Scientist: What does the surface that the binder covers look like?

Colleague: The target is a nucleotidyl transferase AbiEii/AbiGii toxin family protein from Mycobacteriaceae. Its covered surface mixes a greasy helical patch, rich in leucine and alanine, with acidic side chains and a proline-containing loop. The binder is an 82-residue minibinder. Both the structures and the binding outcomes we discuss come from computational prediction, not from measurement.

Scientist: Here are the sequences we start from.
Target: MFSRAHHVRIARVLEALDAEFLANSRCYFGGGTAIALQHGEYRESRDIDLLVSDGGGYAALRERVRGPEGFKALTKLPISTLRPVTADHYGIRAVLDVDGEPIKFEIIREARIELEEPGPGDSVGGVVTLTALDMACSKLLANSDPDFSAGYGLRAAS
Starting binder: DIDRLARRFKRAWRRFIRNPSEEDFRDFLRTYREFKKELRDSGVSPREIFKIFSSLRRELRSTWRGFSGDFRRFRRFFRRFR

Modelled complex:
Amino acid sequence: MFSRAHHVRIARVLEALDAEFLANSRCYFGGGTAIALQHGEYRESRDIDLLVSDGGGYAALRERVRGPEGFKALTKLPISTLRPVTADHYGIRAVLDVDGEPIKFEIIREARIELEEPGPGDSVGGVVTLTALDMACSKLLANSDPDFSAGYGLRAAS
Amino acid sequence: DIDRLARRFKRAWRRFIRNPSEEDFRDFLRTYREFKKELRDSGVSPREIFKIFSSLRRELRSTWRGFSGDFRRFRRFFRRFR
């Protein structure tokens, strides 16, 4: 389906995720990778970012990864990890291994705004995505983070 | 109407950056939610939404890059953006 080698690897991860559990938790695939996969792979995007604004949904996700299976608790097909999954009040983070290529995976707890319910066309790779409005909104708020101005050597990309 | 709400949102951002406070942060979020609601209600296309937000993103980042104060004052407002 996808032409870029790394996007094929991303799609394998998306297929491996428990899409029903993610959707029931109101956890939606977003960020630059979701945009790239929905818009003709106009650039290579390397990370998987999901957002959840629902407190109960995030609590369910966090509880599930705290169990003995870690990241595998979010999957329906096997996927390897390079480091143990971590979870805190702000998000769940993992580094996945697909054919020797690391893929950063993050679920971000969005507490500032409530996400819109996705519509019929808001999906890619079998996983429900943010609406176009929320993709735009989340990019706007993320890039307002003051941390990118520290040190002169760090700048927020997309 | 979209333009007016965008200007109000940008003014709230500039006011918050100039002198960060809980009240100004809440006001910024309020104007942001109003702007988001207007975009949702107006039925503008996804392409137009991204066009509008690309422009806003550049303006907000420009305001932020012009900030010359102590960035530690903002940490409690943005910790959740990691």

Colleague: In that binder, helix 2 carries Lys36 and Arg40, which form salt bridges with the target's Glu116. Helix 3 lays Ile49 and Phe53 over the target's Leu133, Ala136 and Leu140.

Scientist: The first design pairs Ile49→Asn with Arg80→Val. The binder's Ile49 sits on the target's Leu133, and its Arg80 lies against the target's Tyr90. If we introduced both, should we expect the binder to improve?

Colleague: No, a decline is predicted, so the starting binder remains the best design so far. The model finds no reliable placement, so there are no new contacts to read. Polar Asn probably suits greasy Leu133 poorly, though Arg80→Val may also contribute.

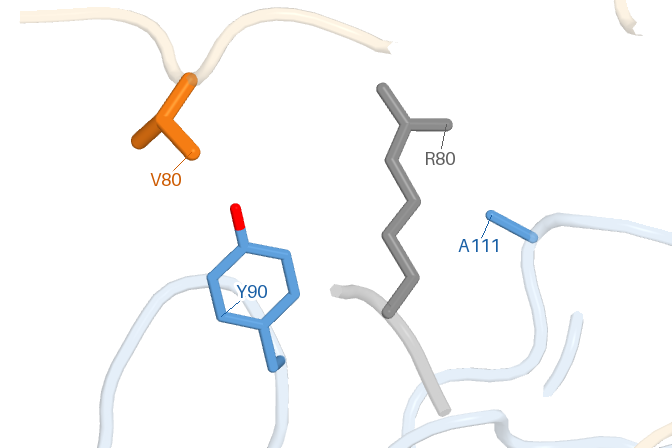
Close-up of Arg80→Val near the target's Tyr90 and Ala111, with the old side chain gray, the new one orange and the target's residues blue. Here and below, any dashes link polar atoms that lie close in one sampled model; the discussion ignores those that don't recur across predictions.

Scientist: Next, Phe9→Glu and Arg33→Phe. The binder's Phe9 covers the target's Leu140, and its Arg33 hydrogen-bonds to the backbone of the target's Arg112. Claim: this variant and the best design so far bind about equally. True or false?

Colleague: False; the variant is predicted to bind worse, and it is dropped. No dependable pose emerges. A charged Glu facing Leu140, and a Phe that cannot replace Arg33's side-chain hydrogen bond, are both plausible causes.

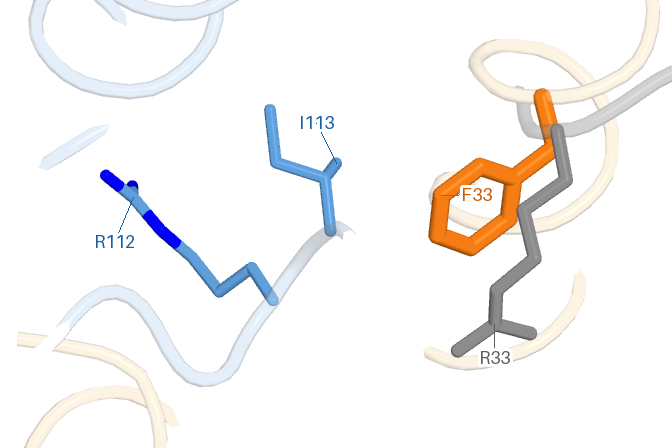
Close-up of Arg33→Phe beside the target's Arg112 and Ile113.

Scientist: Now Phe28→Leu and Tyr32→His on helix 2. Phe28 touches the target's Leu141. Tyr32 packs against Ile113, Cys137 and Leu141 and hydrogen-bonds to Cys137's backbone. True or false: the pair strengthens binding to the target?

Colleague: False; binding is predicted to get weaker, and the best design so far stands. The new contacts can't be resolved. His is more polar than Tyr, which may suit this nonpolar pocket less well, but the two mutations aren't separated.

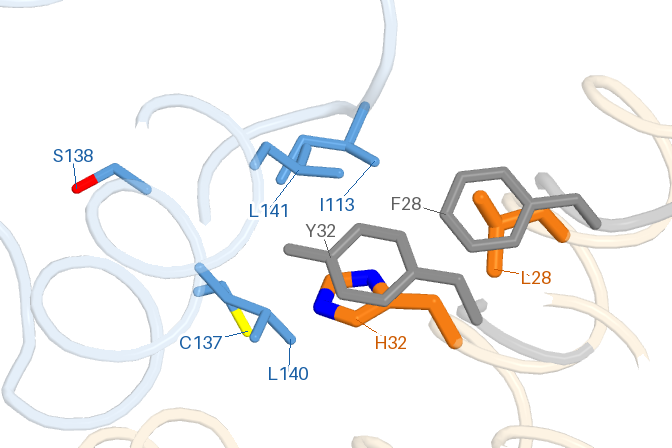
Close-up of Tyr32→His and Phe28→Leu near the target's Ile113, Cys137 and Leu141.

Scientist: This design has three mutations: Pro46→Ser, Ile49→Phe and Phe81→Asn. In the binder, Pro46 meets the target's Ala132, Ile49 meets Leu133 and Phe81 meets Arg112. Do they improve complementarity at the interface?

Colleague: No, binding is expected to worsen, so none is kept. Again the model offers no trustworthy pose. Ser and Asn both swap nonpolar surface for polar groups, a possible cost, while Phe49 may simply be too bulky.

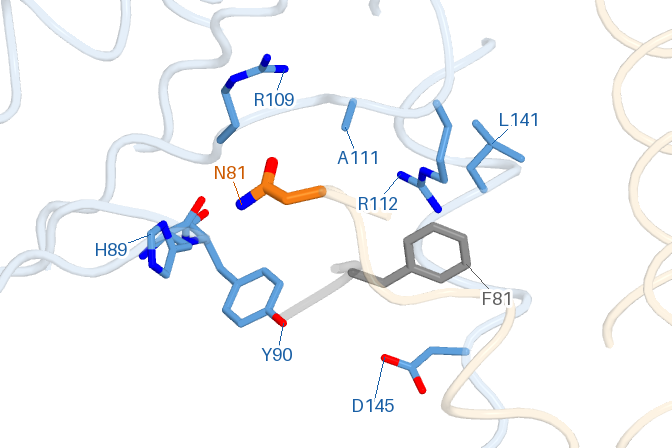
Close-up of Phe81→Asn near the target's Tyr90, Arg109 and Arg112.

Scientist: Try Leu60→Val, Phe81→Tyr and Arg82→Leu. Leu60 rests on the target's Leu140, Phe81 on Arg112, and Arg82 only grazes Glu106. Would the complex be more or less stable?

Colleague: More stable, by prediction, and all three mutations carry forward. Val60 now reaches the target's Leu140, Asn143 and Ser144, Leu82 covers Arg112, and Tyr81 only brushes Arg109. The binder also shifts, bringing Arg57 against Lys139 and costing Phe28 its Leu141 contact. The contacts don't show which mutation matters.

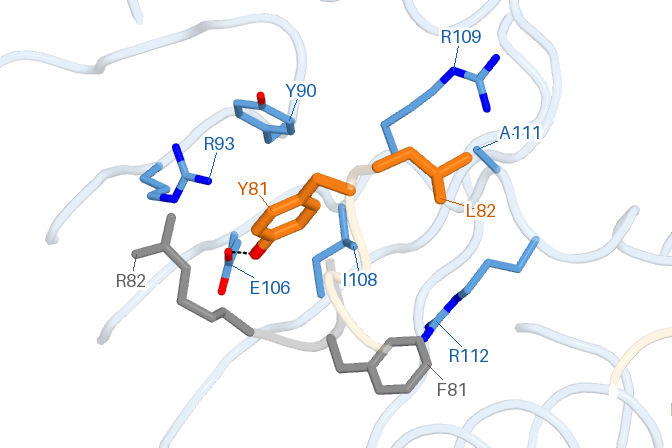
Close-up of Phe81→Tyr and Arg82→Leu near the target's Glu106, Arg109 and Arg112.

Scientist: From there, Trp13→Tyr and Phe50→Trp. Trp13 packs on the target's Ser144, while Phe50 has no steady contact in this pose. Does the pair compromise binding relative to the best design so far?

Colleague: Yes, the prediction is that it does, and both mutations are left out. With no confident placement, the contacts can't explain why. Trp50's extra bulk is one possibility.

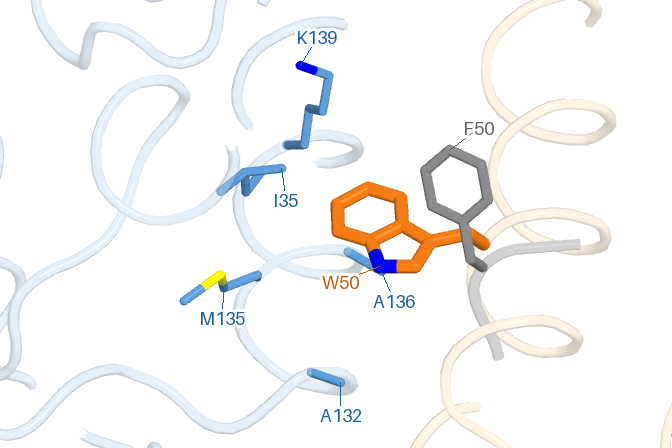
Close-up of Phe50→Trp near the target's Ile35, Met135 and Ala136.

Scientist: Helix 3 next: Arg57→Ile, Arg61→Lys and Trp64→Gln. Arg57 touches the target's Lys139 and Leu140 and hydrogen-bonds to Asn143. Arg61 also meets Asn143. Trp64 packs on Ser144, Pro146 and Ser149 and hydrogen-bonds to Ser144's backbone. Should we expect an improvement?

Colleague: No, no meaningful change is predicted, so the best design so far is kept as it was. Ile57 still covers Lys139, Leu140 and Asn143, Lys61 only skims Asn143, and Gln64 hydrogen-bonds to the backbone of Asn143 and Ser144. Ile57 also removes a positive charge near Lys139, perhaps offsetting the packing lost with Trp64.

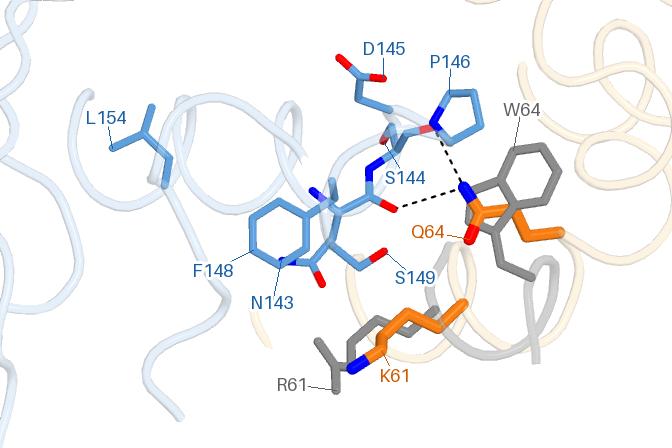
Close-up of Trp64→Gln and Arg61→Lys near the target's Asn143, Ser144 and Pro146.

Scientist: Then Leu29→Phe, Lys36→Arg and Phe53→Leu. Leu29 grazes the target's Leu141. Lys36 forms salt bridges with Glu116 and Asp134 and hydrogen-bonds to Glu114's backbone. Phe53 packs on Leu133, Ala136, Cys137 and Leu140. Claim: this binds about as well as the best design so far. True or false?

Colleague: False; it is modelled as binding worse, and nothing is adopted. The pose is too uncertain to interpret. Leu53 is smaller than Phe and may fill the greasy patch less completely, but Phe29 and Arg36 are equally open to suspicion.

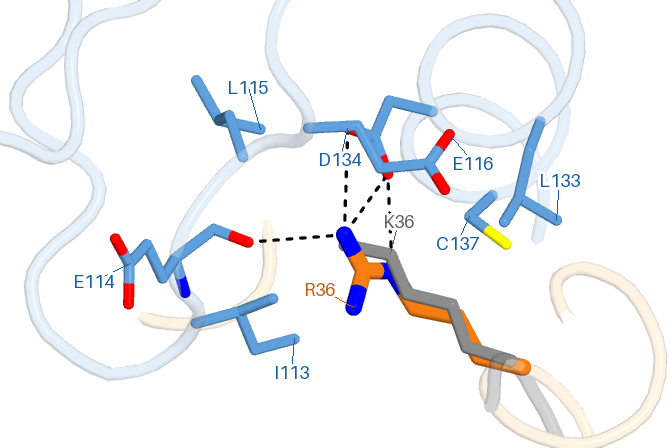
Close-up of Lys36→Arg near the target's Glu114, Glu116 and Asp134.

Scientist: What about Lys36→Phe, Trp64→Phe and Arg75→Lys? Lys36 and Trp64 have the contacts we just covered, and Arg75 forms a salt bridge with the target's Asp147. True or false: this strengthens binding?

Colleague: False; weaker binding is predicted, and the trio is discarded. The binder lands in a different pose where none of the three new residues holds a steady contact. Phe36 cannot supply the positive charge that Glu116 and Asp134 were paired with, a likely part of the problem.

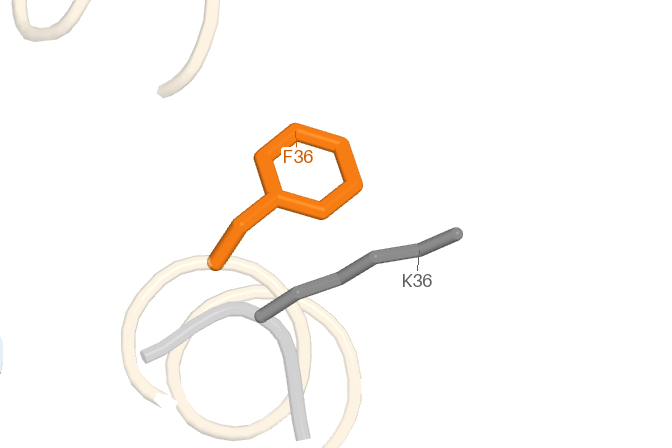
Close-up of Lys36→Phe, with the old binder laid onto the new pose and no target residue near enough to draw.

Scientist: Next come Asp1→Met, Arg61→Lys and Phe71→Ala. Asp1 touches nothing steadily, Arg61 packs on the target's Asn143 and Phe71 on Pro146. Do these improve complementarity?

Colleague: Yes, binding is predicted to improve, and all three are carried forward. Yet Lys61 still packs on Asn143, Ala71 still meets Pro146, and Met1 remains free. The contacts don't explain the gain.

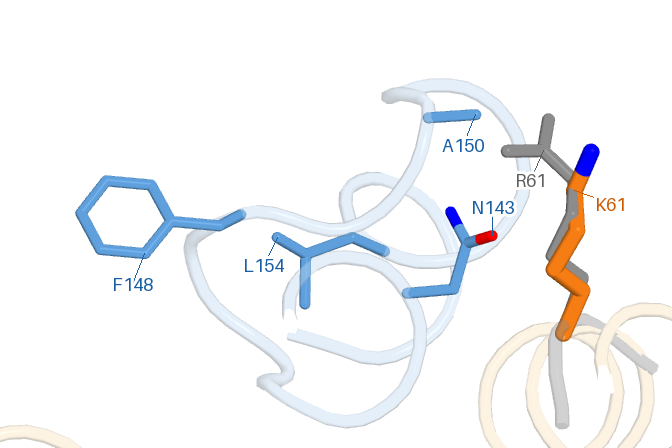
Close-up of Arg61→Lys near the target's Asn143, Phe148 and Leu154.

Scientist: Now Trp64→Val, Phe78→Glu and Arg79→Ile. Trp64 packs on the target's Ser144 and Pro146 and hydrogen-bonds to Ser144's backbone. Phe78 covers Ser144, Asp145 and Pro146, while Arg79 skims Tyr90. Would the complex be more or less stable?

Colleague: Much less stable, according to the prediction, so the best design so far is unchanged. Val64 keeps packing on Ser144, Asp145 and Pro146, but Glu78 moves to Tyr90, and Ile79 barely meets Arg112 and Tyr152. A negative Glu beside Asp145 would likely be repelled, though the mutations came together.

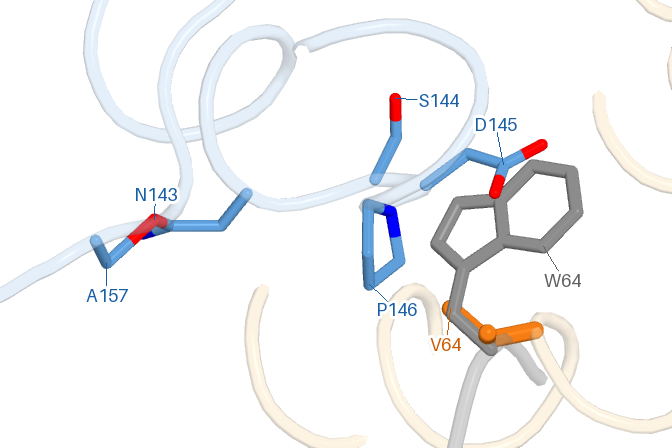
Close-up of Trp64→Val near the target's Ser144, Asp145 and Pro146.

Scientist: Three methionines: Tyr32→Met, Leu39→Met and Leu82→Met. Tyr32 packs on the target's Ile113, Cys137, Leu140 and Leu141 and hydrogen-bonds to Cys137's backbone. Leu39 sits on Leu133, and Leu82 grazes Arg112. Does this compromise binding?

Colleague: No, it's a large predicted improvement, and all three become part of the best design so far. Oddly, Met32 keeps only Leu140 and Leu141 and loses the hydrogen bond. Met39 stays on Leu133, and Met82 just touches Ala111 and Arg112. Contacts alone don't account for so large a gain.

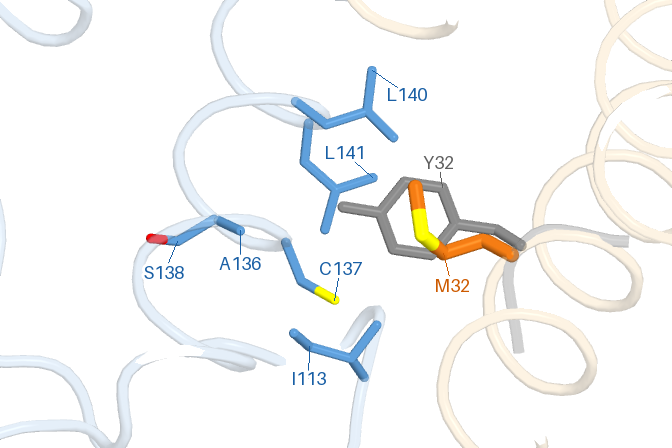
Close-up of Tyr32→Met near the target's Ile113, Cys137, Leu140 and Leu141.

Scientist: Back to position 36, with Lys36→Met and Ala71→Leu. Lys36 still has its salt bridges to the target's Glu116 and Asp134, and Ala71 only grazes Pro146. Should we expect improvement?

Colleague: No, expect a steep decline, on the model's account; both are rejected. The pose changes, and neither new residue keeps a steady contact. Uncharged Met cannot pair with those acids, which probably hurts, though Leu71 may contribute.

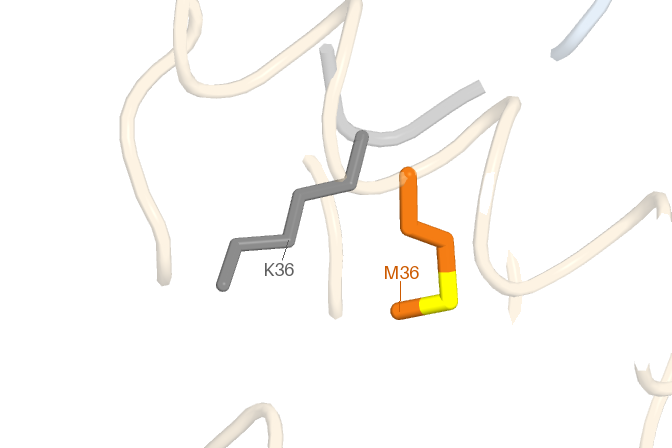
Close-up of Lys36→Met, with the old binder laid onto the new pose and no target residue near enough to draw.

Scientist: Then Leu56→Phe and Arg75→Val. Leu56 packs on the target's Leu140, and Arg75 pairs with Asp147. Claim: this variant and the best design so far bind about equally. True or false?

Colleague: False; the variant is predicted to bind far worse, and it goes no further. Phe56 still covers Leu140, and Val75 touches Pro146 and Asp147, but the salt bridge is gone. That lost charge pairing is the likelier cause, though not an isolated one.

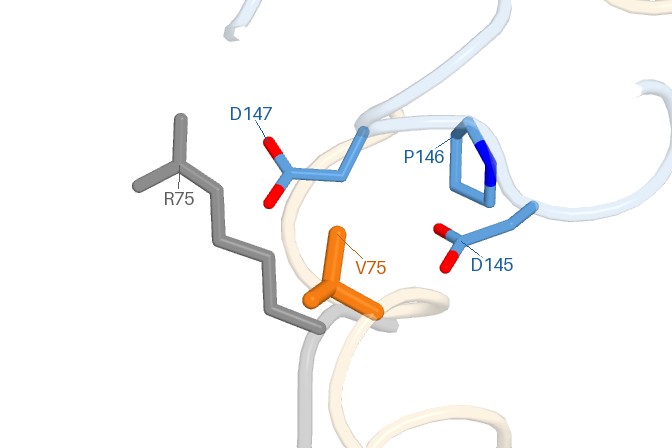
Close-up of Arg75→Val near the target's Asp145, Pro146 and Asp147.

Scientist: Lys36→Arg returns, now with Phe53→Tyr and Val60→Asp. Phe53 packs on the target's Leu133, Ala136, Cys137 and Leu140; Val60 on Leu140, Asn143 and Ser144. True or false: this strengthens binding?

Colleague: False; binding is predicted to get much weaker, and the best design so far holds. Arg36 keeps both salt bridges, but the pose differs: Tyr53 moves to Ile35, Met135 and Lys139, and Asp60 pairs with the target's Arg43. Putting a charge where Val60 met Leu140 is a plausible reason.

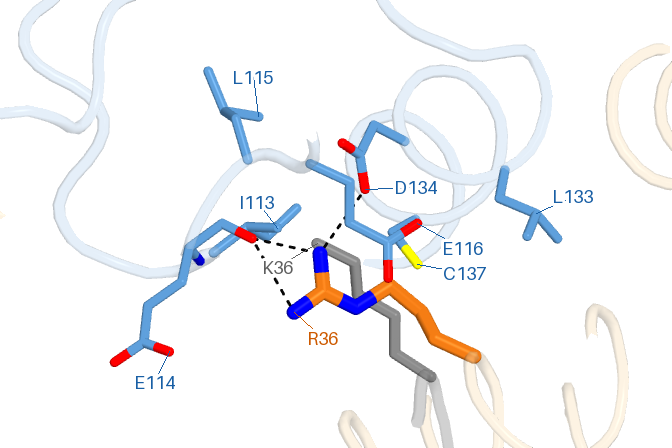
Close-up of Lys36→Arg near the target's Glu114, Glu116 and Asp134.

Scientist: Consider Met32→Leu, Phe50→Trp and Arg75→Trp. Met32 touches the target's Leu140 and Leu141, Phe50 has no steady contact, and Arg75 pairs with Asp147. Do they improve complementarity?

Colleague: No, binding is expected to worsen greatly, and none is retained. Leu32 meets Ile113 and Leu141, Trp50 spreads over Ile35, Met135, Ala136 and Lys139, and Trp75 turns to Leu141. Trp50 gains contacts, so contact alone isn't enough; losing Arg75's salt bridge may weigh more.

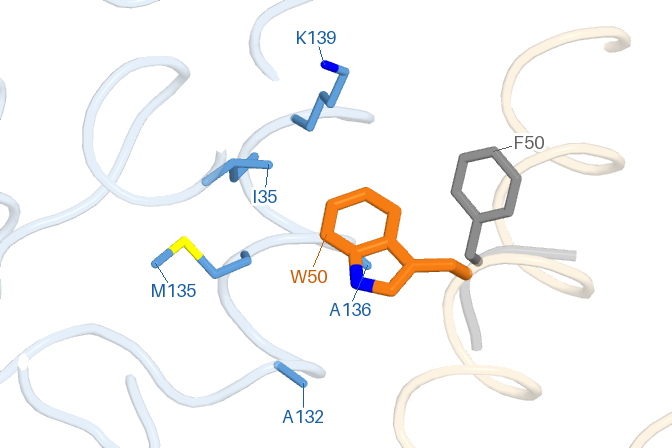
Close-up of Phe50→Trp near the target's Ile35, Met135, Ala136 and Lys139.

Scientist: Helix 2 again: Leu29→Asp, Arg33→Glu and Arg40→Lys. Leu29 packs on the target's Arg112, Arg33 hydrogen-bonds to Arg112's backbone, and Arg40 pairs with Glu116. Would the complex be more or less stable?

Colleague: Less stable, the model predicts, so all three are set aside. The binder adopts another pose, and none of these residues keeps a steady contact. Two new negative charges on a helix that faces the target's Glu116 are a reasonable suspect.

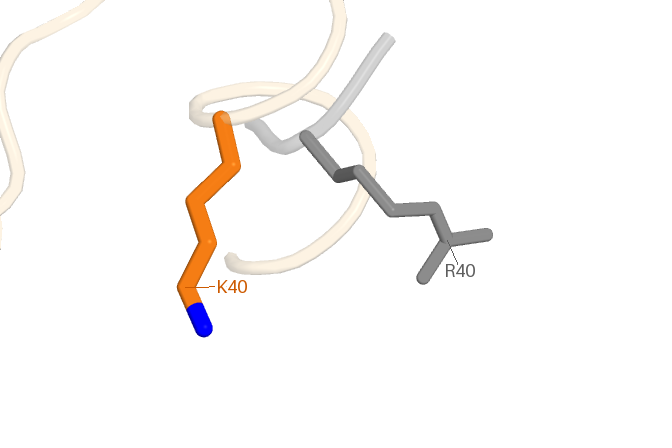
Close-up of Arg40→Lys, with the old binder laid onto the new pose and no target residue near enough to draw.

Scientist: And Met32→Leu with Arg57→Ile? Met32 covers the target's Leu140 and Leu141. Arg57 packs on Lys139 and Leu140, with its positive charge close to that of Lys139. Does this compromise binding?

Colleague: No, it's a predicted improvement, and both mutations are kept. Leu32 reaches Ile113, Cys137 and Leu141, while Ile57 packs on Lys139, Leu140 and Asn143. Removing the like charge beside Lys139 probably helps, though the two mutations aren't separated.

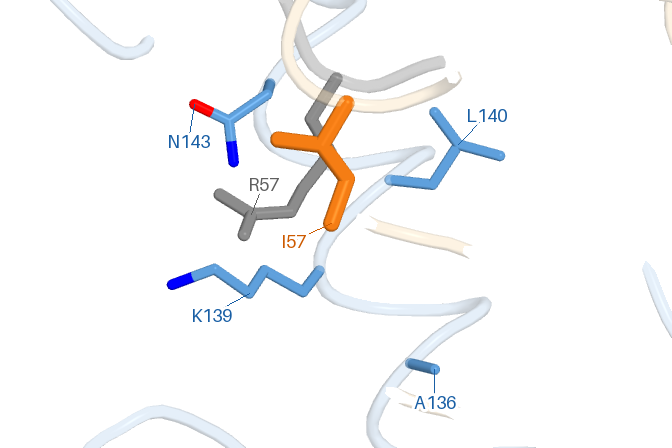
Close-up of Arg57→Ile near the target's Lys139, Leu140 and Asn143.

Scientist: So which design finishes as the overall best?

Colleague: That one, predicted to bind far better than the starting binder.
Final binder: MIDRLARRFKRAWRRFIRNPSEEDFRDFLRTLREFKKEMRDSGVSPREIFKIFSSLIREVKSTWRGFSGDARRFRRFFRRYM

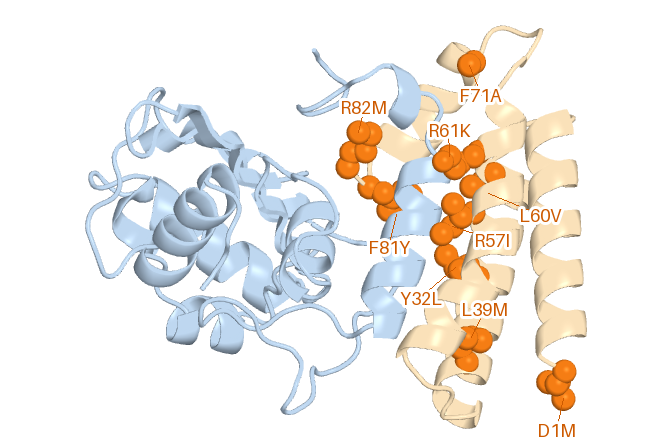
The whole final complex, with the target pale blue, the binder pale orange and the side chains that differ from the start shown as orange spheres.

Scientist: What does this target want from a binder?

Colleague: The predictions favor a nonpolar core with charges around it. Positions 32, 49, 53, 56, 57 and 60 face the patch around the target's Leu133, Cys137, Leu140 and Leu141. Leu works at 32, Ile at 57 and Val at 60. Asn or Phe at 49, and Leu or Tyr at 53, appear only in designs that lose.

Scientist: And the charged positions?

Colleague: Keep Lys36 and Arg40 for the target's Glu116, and Arg75 for Asp147. Every replacement tried there, even Lys-for-Arg or Arg-for-Lys, sits in a losing design, always with other mutations. Arg33, which hydrogen-bonds to Arg112's backbone, follows the same pattern.

Scientist: What should we avoid?

Colleague: Avoid acidic residues at 9, 29, 33, 60 and 78, and Trp at 50; all appear only in losing groups, so individual blame stays uncertain. Avoid a positive charge at 57, next to the target's Lys139. Position 64 is less clear: Gln is tolerated in one group, while Phe and Val occur in losing ones. And don't judge by contacts alone, since the methionine design gained greatly while Met32 touched less than Tyr32 had.